# Nanobody variants against a Pseudomonadota methyltransferase

Target, a methyltransferase from Pseudomonadota: MPSVEPAGTALFLKRWLRRPFATGAVVPSGRPLAEAMAATTRAAIDGRPGHVIELGAGTGGVTKALLAAGIAADRLILVERDPEFATFLRRHFNGPRILEGDAARLPRLLADHGIAPIAAVVSSLPLLSLPTDVVNGIVAGAFEALPRGAALVQFTYGPKPPIPRALRERLHLDGAHGKRIWRNVPPAVVWTFTRPAA

Starting nanobody (VHH): QLQLVETGGGLVKPGGSLRLSCVVSGFTLSKVWMAWVRQAPGKELEWVSSIYTEDGSSYYEDSVKGRFTISTDNAKNTLYLQMSSLKPEDTAVYYCARPHDGVVGLWYWGQGTQVTVSS

The two are predicted to dock like this:
Amino acid sequence: MPSVEPAGTALFLKRWLRRPFATGAVVPSGRPLAEAMAATTRAAIDGRPGHVIELGAGTGGVTKALLAAGIAADRLILVERDPEFATFLRRHFNGPRILEGDAARLPRLLADHGIAPIAAVVSSLPLLSLPTDVVNGIVAGAFEALPRGAALVQFTYGPKPPIPRALRERLHLDGAHGKRIWRNVPPAVVWTFTRPAA
Amino acid sequence: QLQLVETGGGLVKPGGSLRLSCVVSGFTLSKVWMAWVRQAPGKELEWVSSIYTEDGSSYYEDSVKGRFTISTDNAKNTLYLQMSSLKPEDTAVYYCARPHDGVVGLWYWGQGTQVTVSS
Repeated sequence: MPSVEPAGTALFLKRWLRRPFATGAVVPSGRPLAEAMAATTRAAIDGRPGHVIELGAGTGGVTKALLAAGIAADRLILVERDPEFATFLRRHFNGPRILEGDAARLPRLLADHGIAPIAAVVSSLPLLSLPTDVVNGIVAGAFEALPRGAALVQFTYGPKPPIPRALRERLHLDGAHGKRIWRNVPPAVVWTFTRPAA
Repeated sequence: QLQLVETGGGLVKPGGSLRLSCVVSGFTLSKVWMAWVRQAPGKELEWVSSIYTEDGSSYYEDSVKGRFTISTDNAKNTLYLQMSSLKPEDTAVYYCARPHDGVVGLWYWGQGTQVTVSS
């Protein structure tokens, strides 16, 4: 498994540096959040067969944490819409399968590639920053792919659940959260959502 | 291009007040988390306050709760931090911050504005 390549890191940094100086001020540590996301996912999939789907893997910060937490690379499927991030991920990670696709169409994407069963979905997407209809599609699609009792793992920076109440009620989701991760800047909380058995 | 510009810092006596401003460009203050963070001399970066710009939901570190108020004027693309009852321990460079859309845990920060609380 190759280490993080200087050339791949350089490409990412070039995209950062081409923005105004305000965008290059500080790269905050996302490691505590990424580690909490991974630990939560590892616990959620214990005893469950199938793949772990990461939505919006980006540059692979959560991906790296998932692998370090002991999730086997061949169980891990990364869904990334941005072709440059997808290219970066393929170069830096040698076991996980990378699917270039839209998280809002997850069931179709998985079906087209024959991917089943699904043990968990881990979302690195900024759900509260997306349009409501997009969020509805992503969340409903994730739970269409997940068996009952299997988890969607999602983070938030705020005190409220990252999935709106109306959607949680419509899909009959149970939510639970961990402790606030004060070492992260800004602090964040990891949530787990499930559909209970009918 | 995305920019965050903090202003409003200065020298103030203990018990005084300041209002910090952060003018954003390259995005609108709609459906985003915004934050203030600070760094005192020789110390690590410390979170101060966050706000969700769509509904105004706001959140504060314990040591500033009741003394600081975060707010936005979305029409002016401006984030504010109203600080009152300032203490010497509030001395720091204050940064306005916004999360990166594509990298978990990564935030854009401005150049900062210095707040010095001294008798």

Numbering is sequential along each chain and follows no antibody scheme. All structures and binding changes here are computed from modelled interfaces, not measured.

The site combines helices, a short stretch of strand and several loops. From the binder's CDR3, Val104 sits among target Leu33, Val62, Ser124 and Phe155, while binder Leu106 and Trp107 meet at target Pro28. Trp33 of CDR1 lies against target Tyr157 and Gly158. In CDR2, Tyr52, Asp55 and Tyr59 reach target Leu128, Lys160 and Arg180, respectively. Framework Trp47 covers target Trp182, Pro186 and Pro187.

The starting nanobody is the first incumbent, meaning the best design so far. Each mutation is made on the incumbent and compared with it.

## Design 1: G102D

G102D adds a carboxylate in CDR3, where Gly102 only grazes target Gly58, Thr59 and Phe85. Predicted outcome: essentially no change in affinity.

Asp102 rests against target Phe85. Binder Tyr59 gains contacts with target Tyr157 and Gly158, while binder Trp107 leaves target Pro28. These changes may offset one another, and the mutation is not kept.

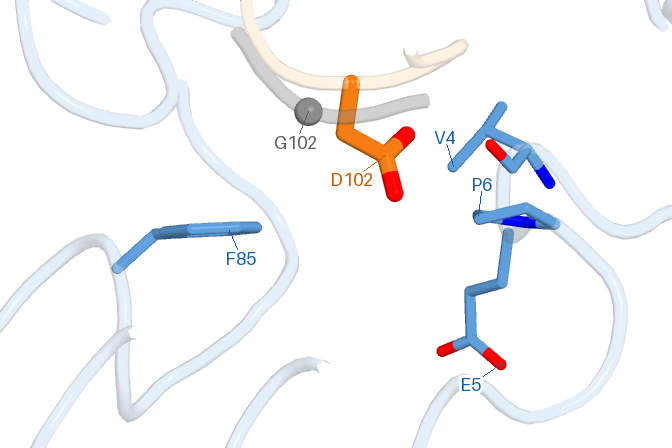
G102D, with the old residue in gray, the new side chain in orange, and target Val4, Glu5, Pro6 and Phe85 in blue. These views use one predicted model apiece and draw its polar contacts as dashes; some don't hold up in repeat predictions, and the text doesn't count them.

## Design 2: L106M

L106M puts a longer, more flexible side chain in place of CDR3 Leu106, which contacts target Trp16, Val27 and Pro28. It appears to have little effect on predicted binding.

Met106 lies against target Phe12 instead. Binder Asp101 and Trp109 gain packing while binder Val104 and Trp107 lose some, suggesting an even trade. The incumbent stays.

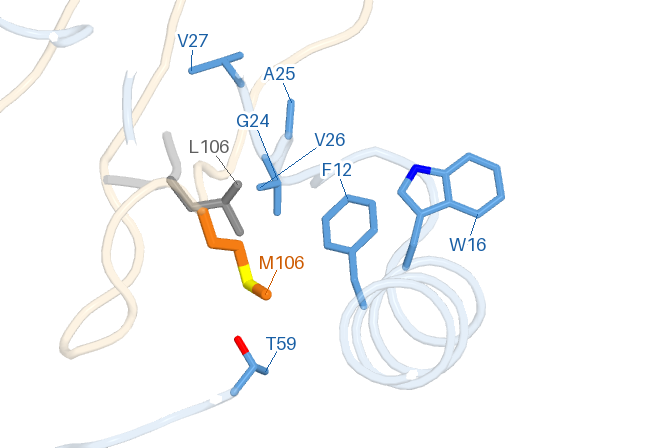
L106M with target residues including Phe12, Trp16 and Val27.

## Design 3: V104I

V104I enlarges the CDR3 valine that sits among target Leu33, Val62, Ser124 and Phe155. Under this mutation, computed affinity holds about steady.

Ile104 touches the same residues. This mostly nonpolar pocket seems to accept an extra carbon without rewarding it, and valine is retained.

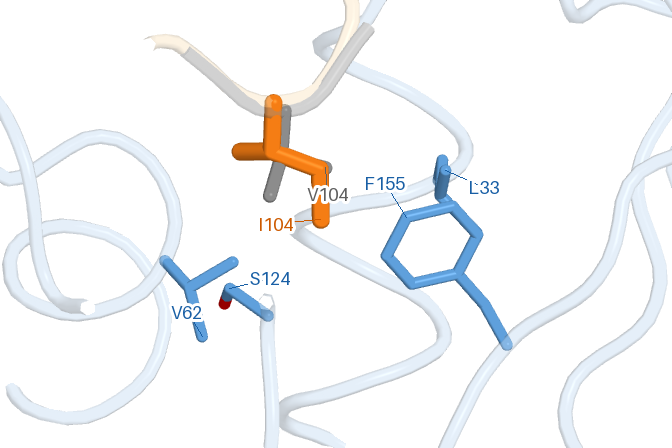
V104I with target Leu33, Val62, Ser124 and Phe155.

## Design 4: D55V

D55V removes the charge from CDR2 Asp55, which forms a salt bridge with target Lys160. The variant is predicted to perform worse than the incumbent.

The modelled complex is too uncertain to assign contacts to Val55. Valine cannot pair with a lysine's positive charge, so loss of the salt bridge is a plausible cause, though no reliable structure supports it. Aspartate stays.

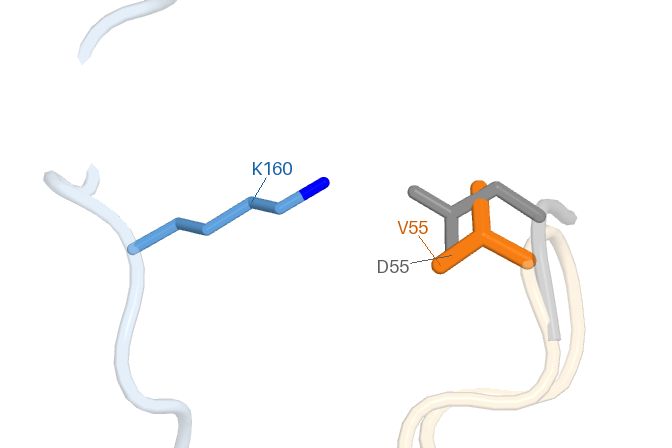
D55V with target Lys160.

## Design 5: Y108I

Y108I replaces a CDR3 aromatic ring that only brushes target Trp16. Following the mutation, modelled binding is largely unaltered.

Ile108 meets target Phe21, and binder Trp109 picks up target Val27. The position may be too peripheral for this added packing to matter. The incumbent is unchanged.

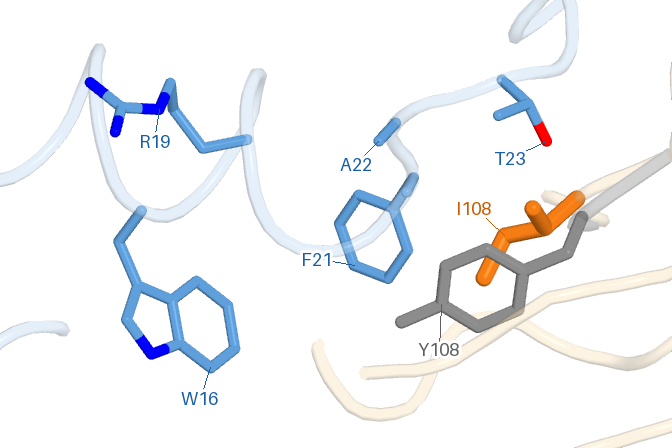
Y108I with target residues including Trp16, Arg19 and Phe21.

## Design 6: L106I

L106I moves the branch point of binder Leu106, the residue lying against target Trp16, Val27 and Pro28. Predicted outcome: about the same affinity.

Ile106 contacts target Phe12, as methionine does, and binder Trp109 loses target Pro28. Nonpolar side chains of this size apparently find comparable surfaces nearby. Leucine remains.

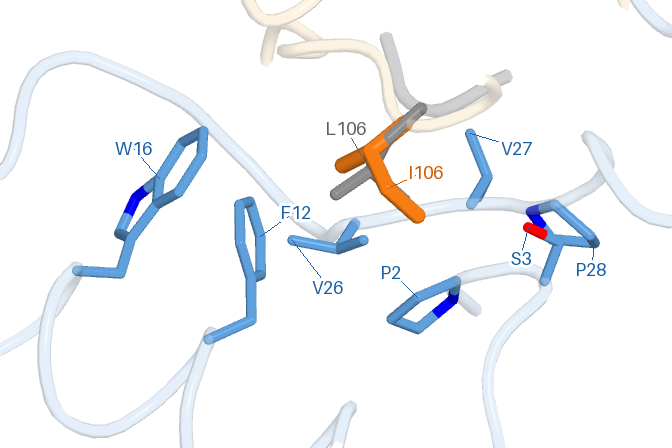
L106I with target residues including Phe12, Trp16, Val27 and Pro28.

## Design 7: W107L

W107L substitutes a smaller aliphatic side chain for CDR3 Trp107, which touches target Pro28, Tyr157 and Pro186. The mutation appears to improve predicted binding.

Leu107 fits against target Pro28 and Val185, and its backbone hydrogen-bonds to that of target Val26. Farther away, binder Tyr59 gains hydrogen bonds to the backbone of target Tyr157 and Pro187, and binder Pro99 reaches target Pro186, although binder Trp109 leaves target Pro28. Less bulk probably lets the surfaces settle together while preserving nonpolar contact. This design becomes the incumbent, and W107L is carried forward.

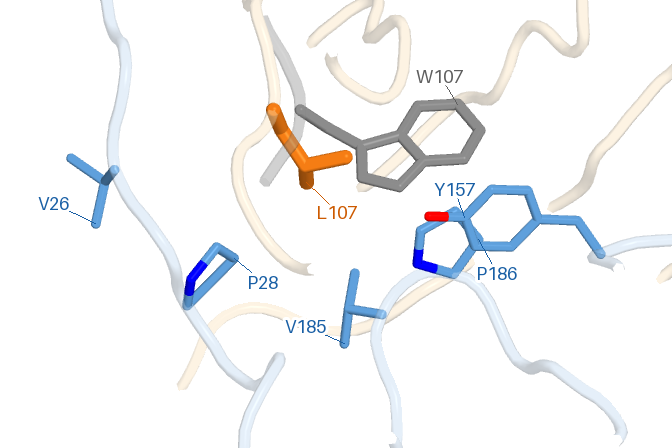
W107L with target Val26, Pro28, Tyr157, Val185 and Pro186.

## Design 8: L107S

L107S introduces a small polar side chain where binder Leu107 contacts target Pro28 and Val185 and bonds to the backbone of target Val26. Under L107S, predicted affinity goes down.

Ser107 makes only glancing contact with target Val26. Binder His100 and Leu106 pick up target Phe12, and the leucine leaves target Ala25 and Val27. Serine is likely too short and polar to fill this nonpolar space, and the mutation is dropped.

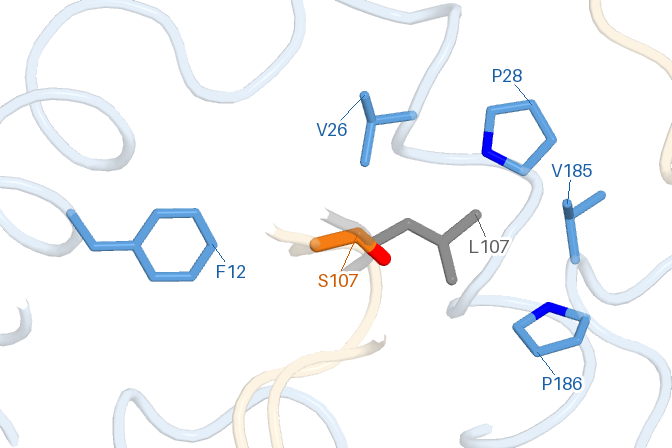
L107S with target residues including Val26, Pro28 and Val185.

## Design 9: L107K

L107K places a long, positively charged side chain at the same binder position, where leucine lies between target Pro28 and Val185. In the model, this variant performs far worse than the incumbent.

Lys107 lies against target Phe12, and the nanobody changes its placement. Binder Val104 and Leu106 find new packing, but binder Tyr59 loses its hydrogen bonds to target Tyr157 and Arg180. The cost of burying a charge in nonpolar surroundings may drive the rearrangement. Leucine is retained.

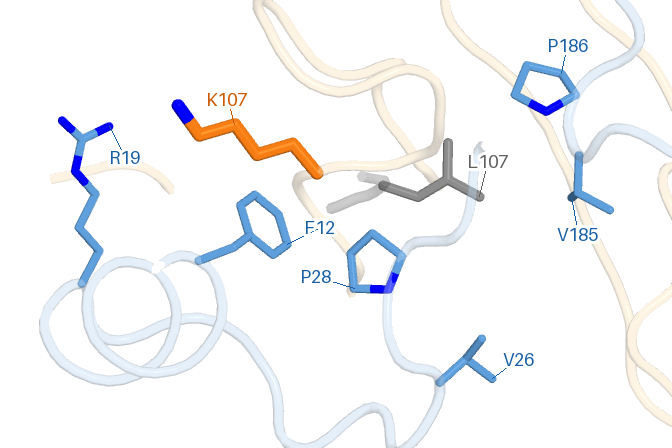
L107K with target residues including Phe12, Pro28 and Val185.

## Design 10: K31H

K31H changes CDR1 Lys31, which hydrogen-bonds through its own backbone to target Ser129 and also bonds to the backbone of target Leu130. Following K31H, computed binding is reduced.

His31 keeps the bond to target Ser129 but not the one to Leu130, perhaps because histidine lacks lysine's reach. CDR3 also loses contacts with target Ala25, Val26 and Val27, so the cost may not be purely local. Lysine stays.

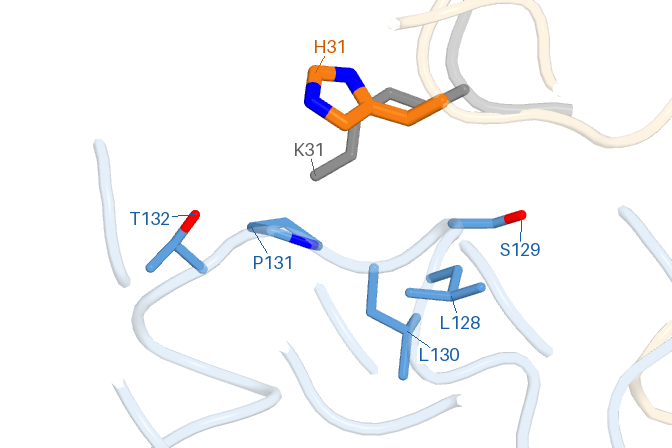
K31H with target residues Leu128 through Thr132.

## Design 11: Y52I

Y52I removes the ring and hydroxyl of CDR2 Tyr52, which leans on target Leu128 and hydrogen-bonds to its backbone. Predicted outcome: a large loss of affinity.

Ile52 contacts target Pro159 instead, and the nanobody sits differently. Binder Tyr59 loses its hydrogen bonds to target Tyr157, Arg180 and Pro187, while binder Trp47 and Trp109 gain some packing. A shorter, branched side chain probably cannot hold CDR2 against target Leu128, though this design alone cannot separate the roles of ring and hydroxyl. The incumbent stands.

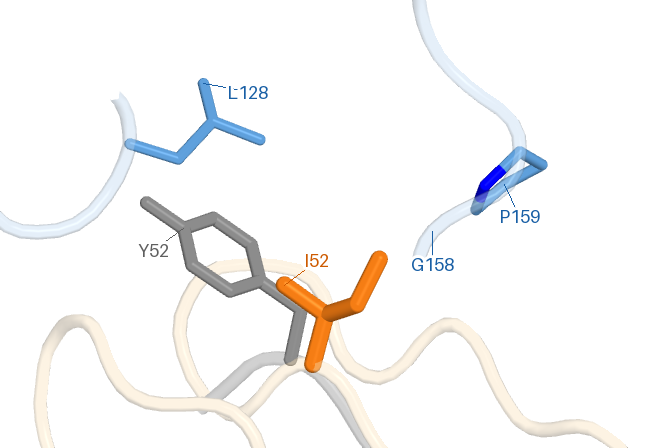
Y52I with target Leu128, Gly158 and Pro159.

## Design 12: L107G

L107G deletes the side chain with which binder Leu107 touches target Pro28 and Val185. It appears to impair modelled binding.

Gly107 only skims target Phe12 and Ala25. The nanobody moves, and binder Tyr59 loses its bonds to the backbone of target Tyr157 and Pro187. Together with serine, this suggests that the position needs enough side chain to fill the space, and glycine may also loosen the loop. The mutation is not kept.

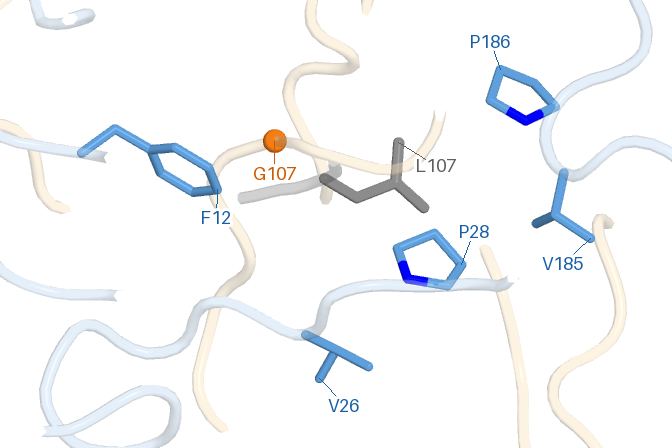
L107G with target residues including Phe12, Val26 and Val185.

## Design 13: L107Y

L107Y returns an aromatic ring to binder position 107, where leucine engages target Val26, Pro28 and Val185. Under this mutation, affinity is expected to fall.

Tyr107 lies against target Val185 and Pro186 and hydrogen-bonds to the backbone of that valine, but gives up target Val26 and Pro28. Like tryptophan, it may be too bulky or rigid to fit between these loops as well as leucine, which stays.

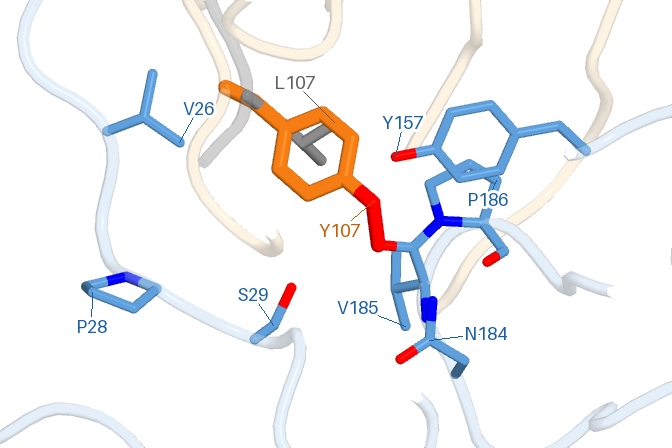
L107Y with target residues including Val26, Pro28, Val185 and Pro186.

## Design 14: G105N

G105N adds an amide side chain to CDR3 Gly105, which lightly touches target Val26, Val27, Pro28 and Gly30. The variant is computed to bind less well than the incumbent.

Asn105 hydrogen-bonds to target Asn184, and binder Ser57 to target Lys160, while binder Leu107 loses target Pro28. The contacts do not clearly explain the result. Glycine's small size or backbone freedom may suit this loop, and it is retained.

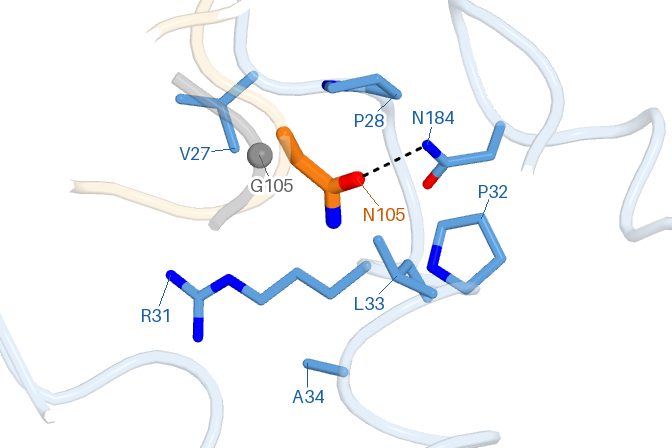
G105N with target residues including Val27, Pro28 and Asn184.

## Design 15: Y52F

Y52F removes only the hydroxyl from binder Tyr52, the residue that rests on target Leu128 and bonds to its backbone. Following Y52F, predicted binding is greatly enhanced.

Phe52 stays against target Leu128 without the hydrogen bond, and binder Lys31 gains packing with target Ser129. Binder Leu107 trades target Pro28 and its bond to target Val26 for contact with target Val27, and binder Trp109 also leaves target Val26.

Read alongside Y52I, this points to the ring as the useful part. Stripping water from the hydroxyl may cost more than its hydrogen bond returns, although the contacts alone do not explain so large a gain. This design becomes the incumbent.

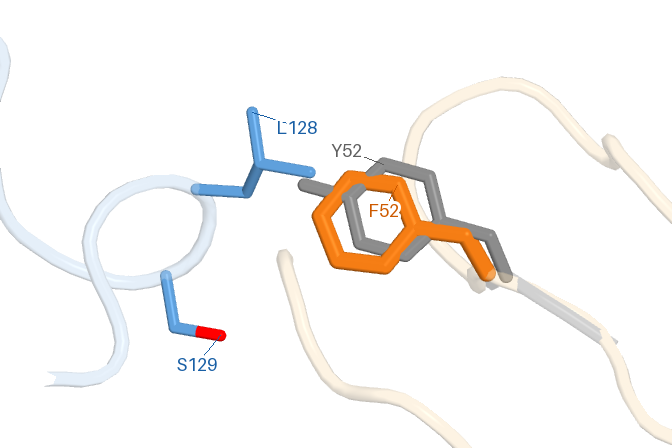
Y52F with target Leu128 and Ser129.

## The best design and what the predictions favor

The best design carries W107L and Y52F: QLQLVETGGGLVKPGGSLRLSCVVSGFTLSKVWMAWVRQAPGKELEWVSSIFTEDGSSYYEDSVKGRFTISTDNAKNTLYLQMSSLKPEDTAVYYCARPHDGVVGLLYWGQGTQVTVSS

It is predicted to bind far better than the starting nanobody, with moderate confidence in the modelled interface.

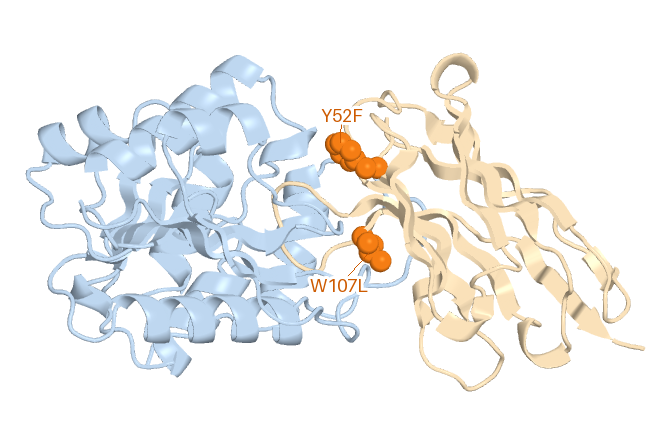
The whole final complex, with the target in pale blue, the binder in pale orange, and the Y52F and W107L side chains as orange spheres.

The predictions favor nonpolar side chains of particular shapes. Binder position 52 does best with an aromatic ring lacking a hydroxyl, set against target Leu128. Binder position 107 does best with a medium aliphatic side chain, here leucine against target Val27 and Val185.

They also favor keeping binder Lys31 beside target Ser129 and Leu130, binder Asp55 opposite target Lys160, and glycine at binder position 105. Binder Trp33, Trp47 and Tyr59 provide an aromatic surface against the target's Tyr157 and its loop from Arg180 to Pro187, though their importance is inferred from contacts alone. Binder positions 104 and 106 tolerate the similar nonpolar residues tried, and positions 102 and 108 accept aspartate and isoleucine, respectively, without benefit.

The predictions disfavor isoleucine at binder position 52, valine at 55, and tiny, aromatic or especially positively charged residues at 107. On this target, an added hydrogen bond seems a poorer guide to predicted affinity than a side chain that fits its nonpolar surroundings.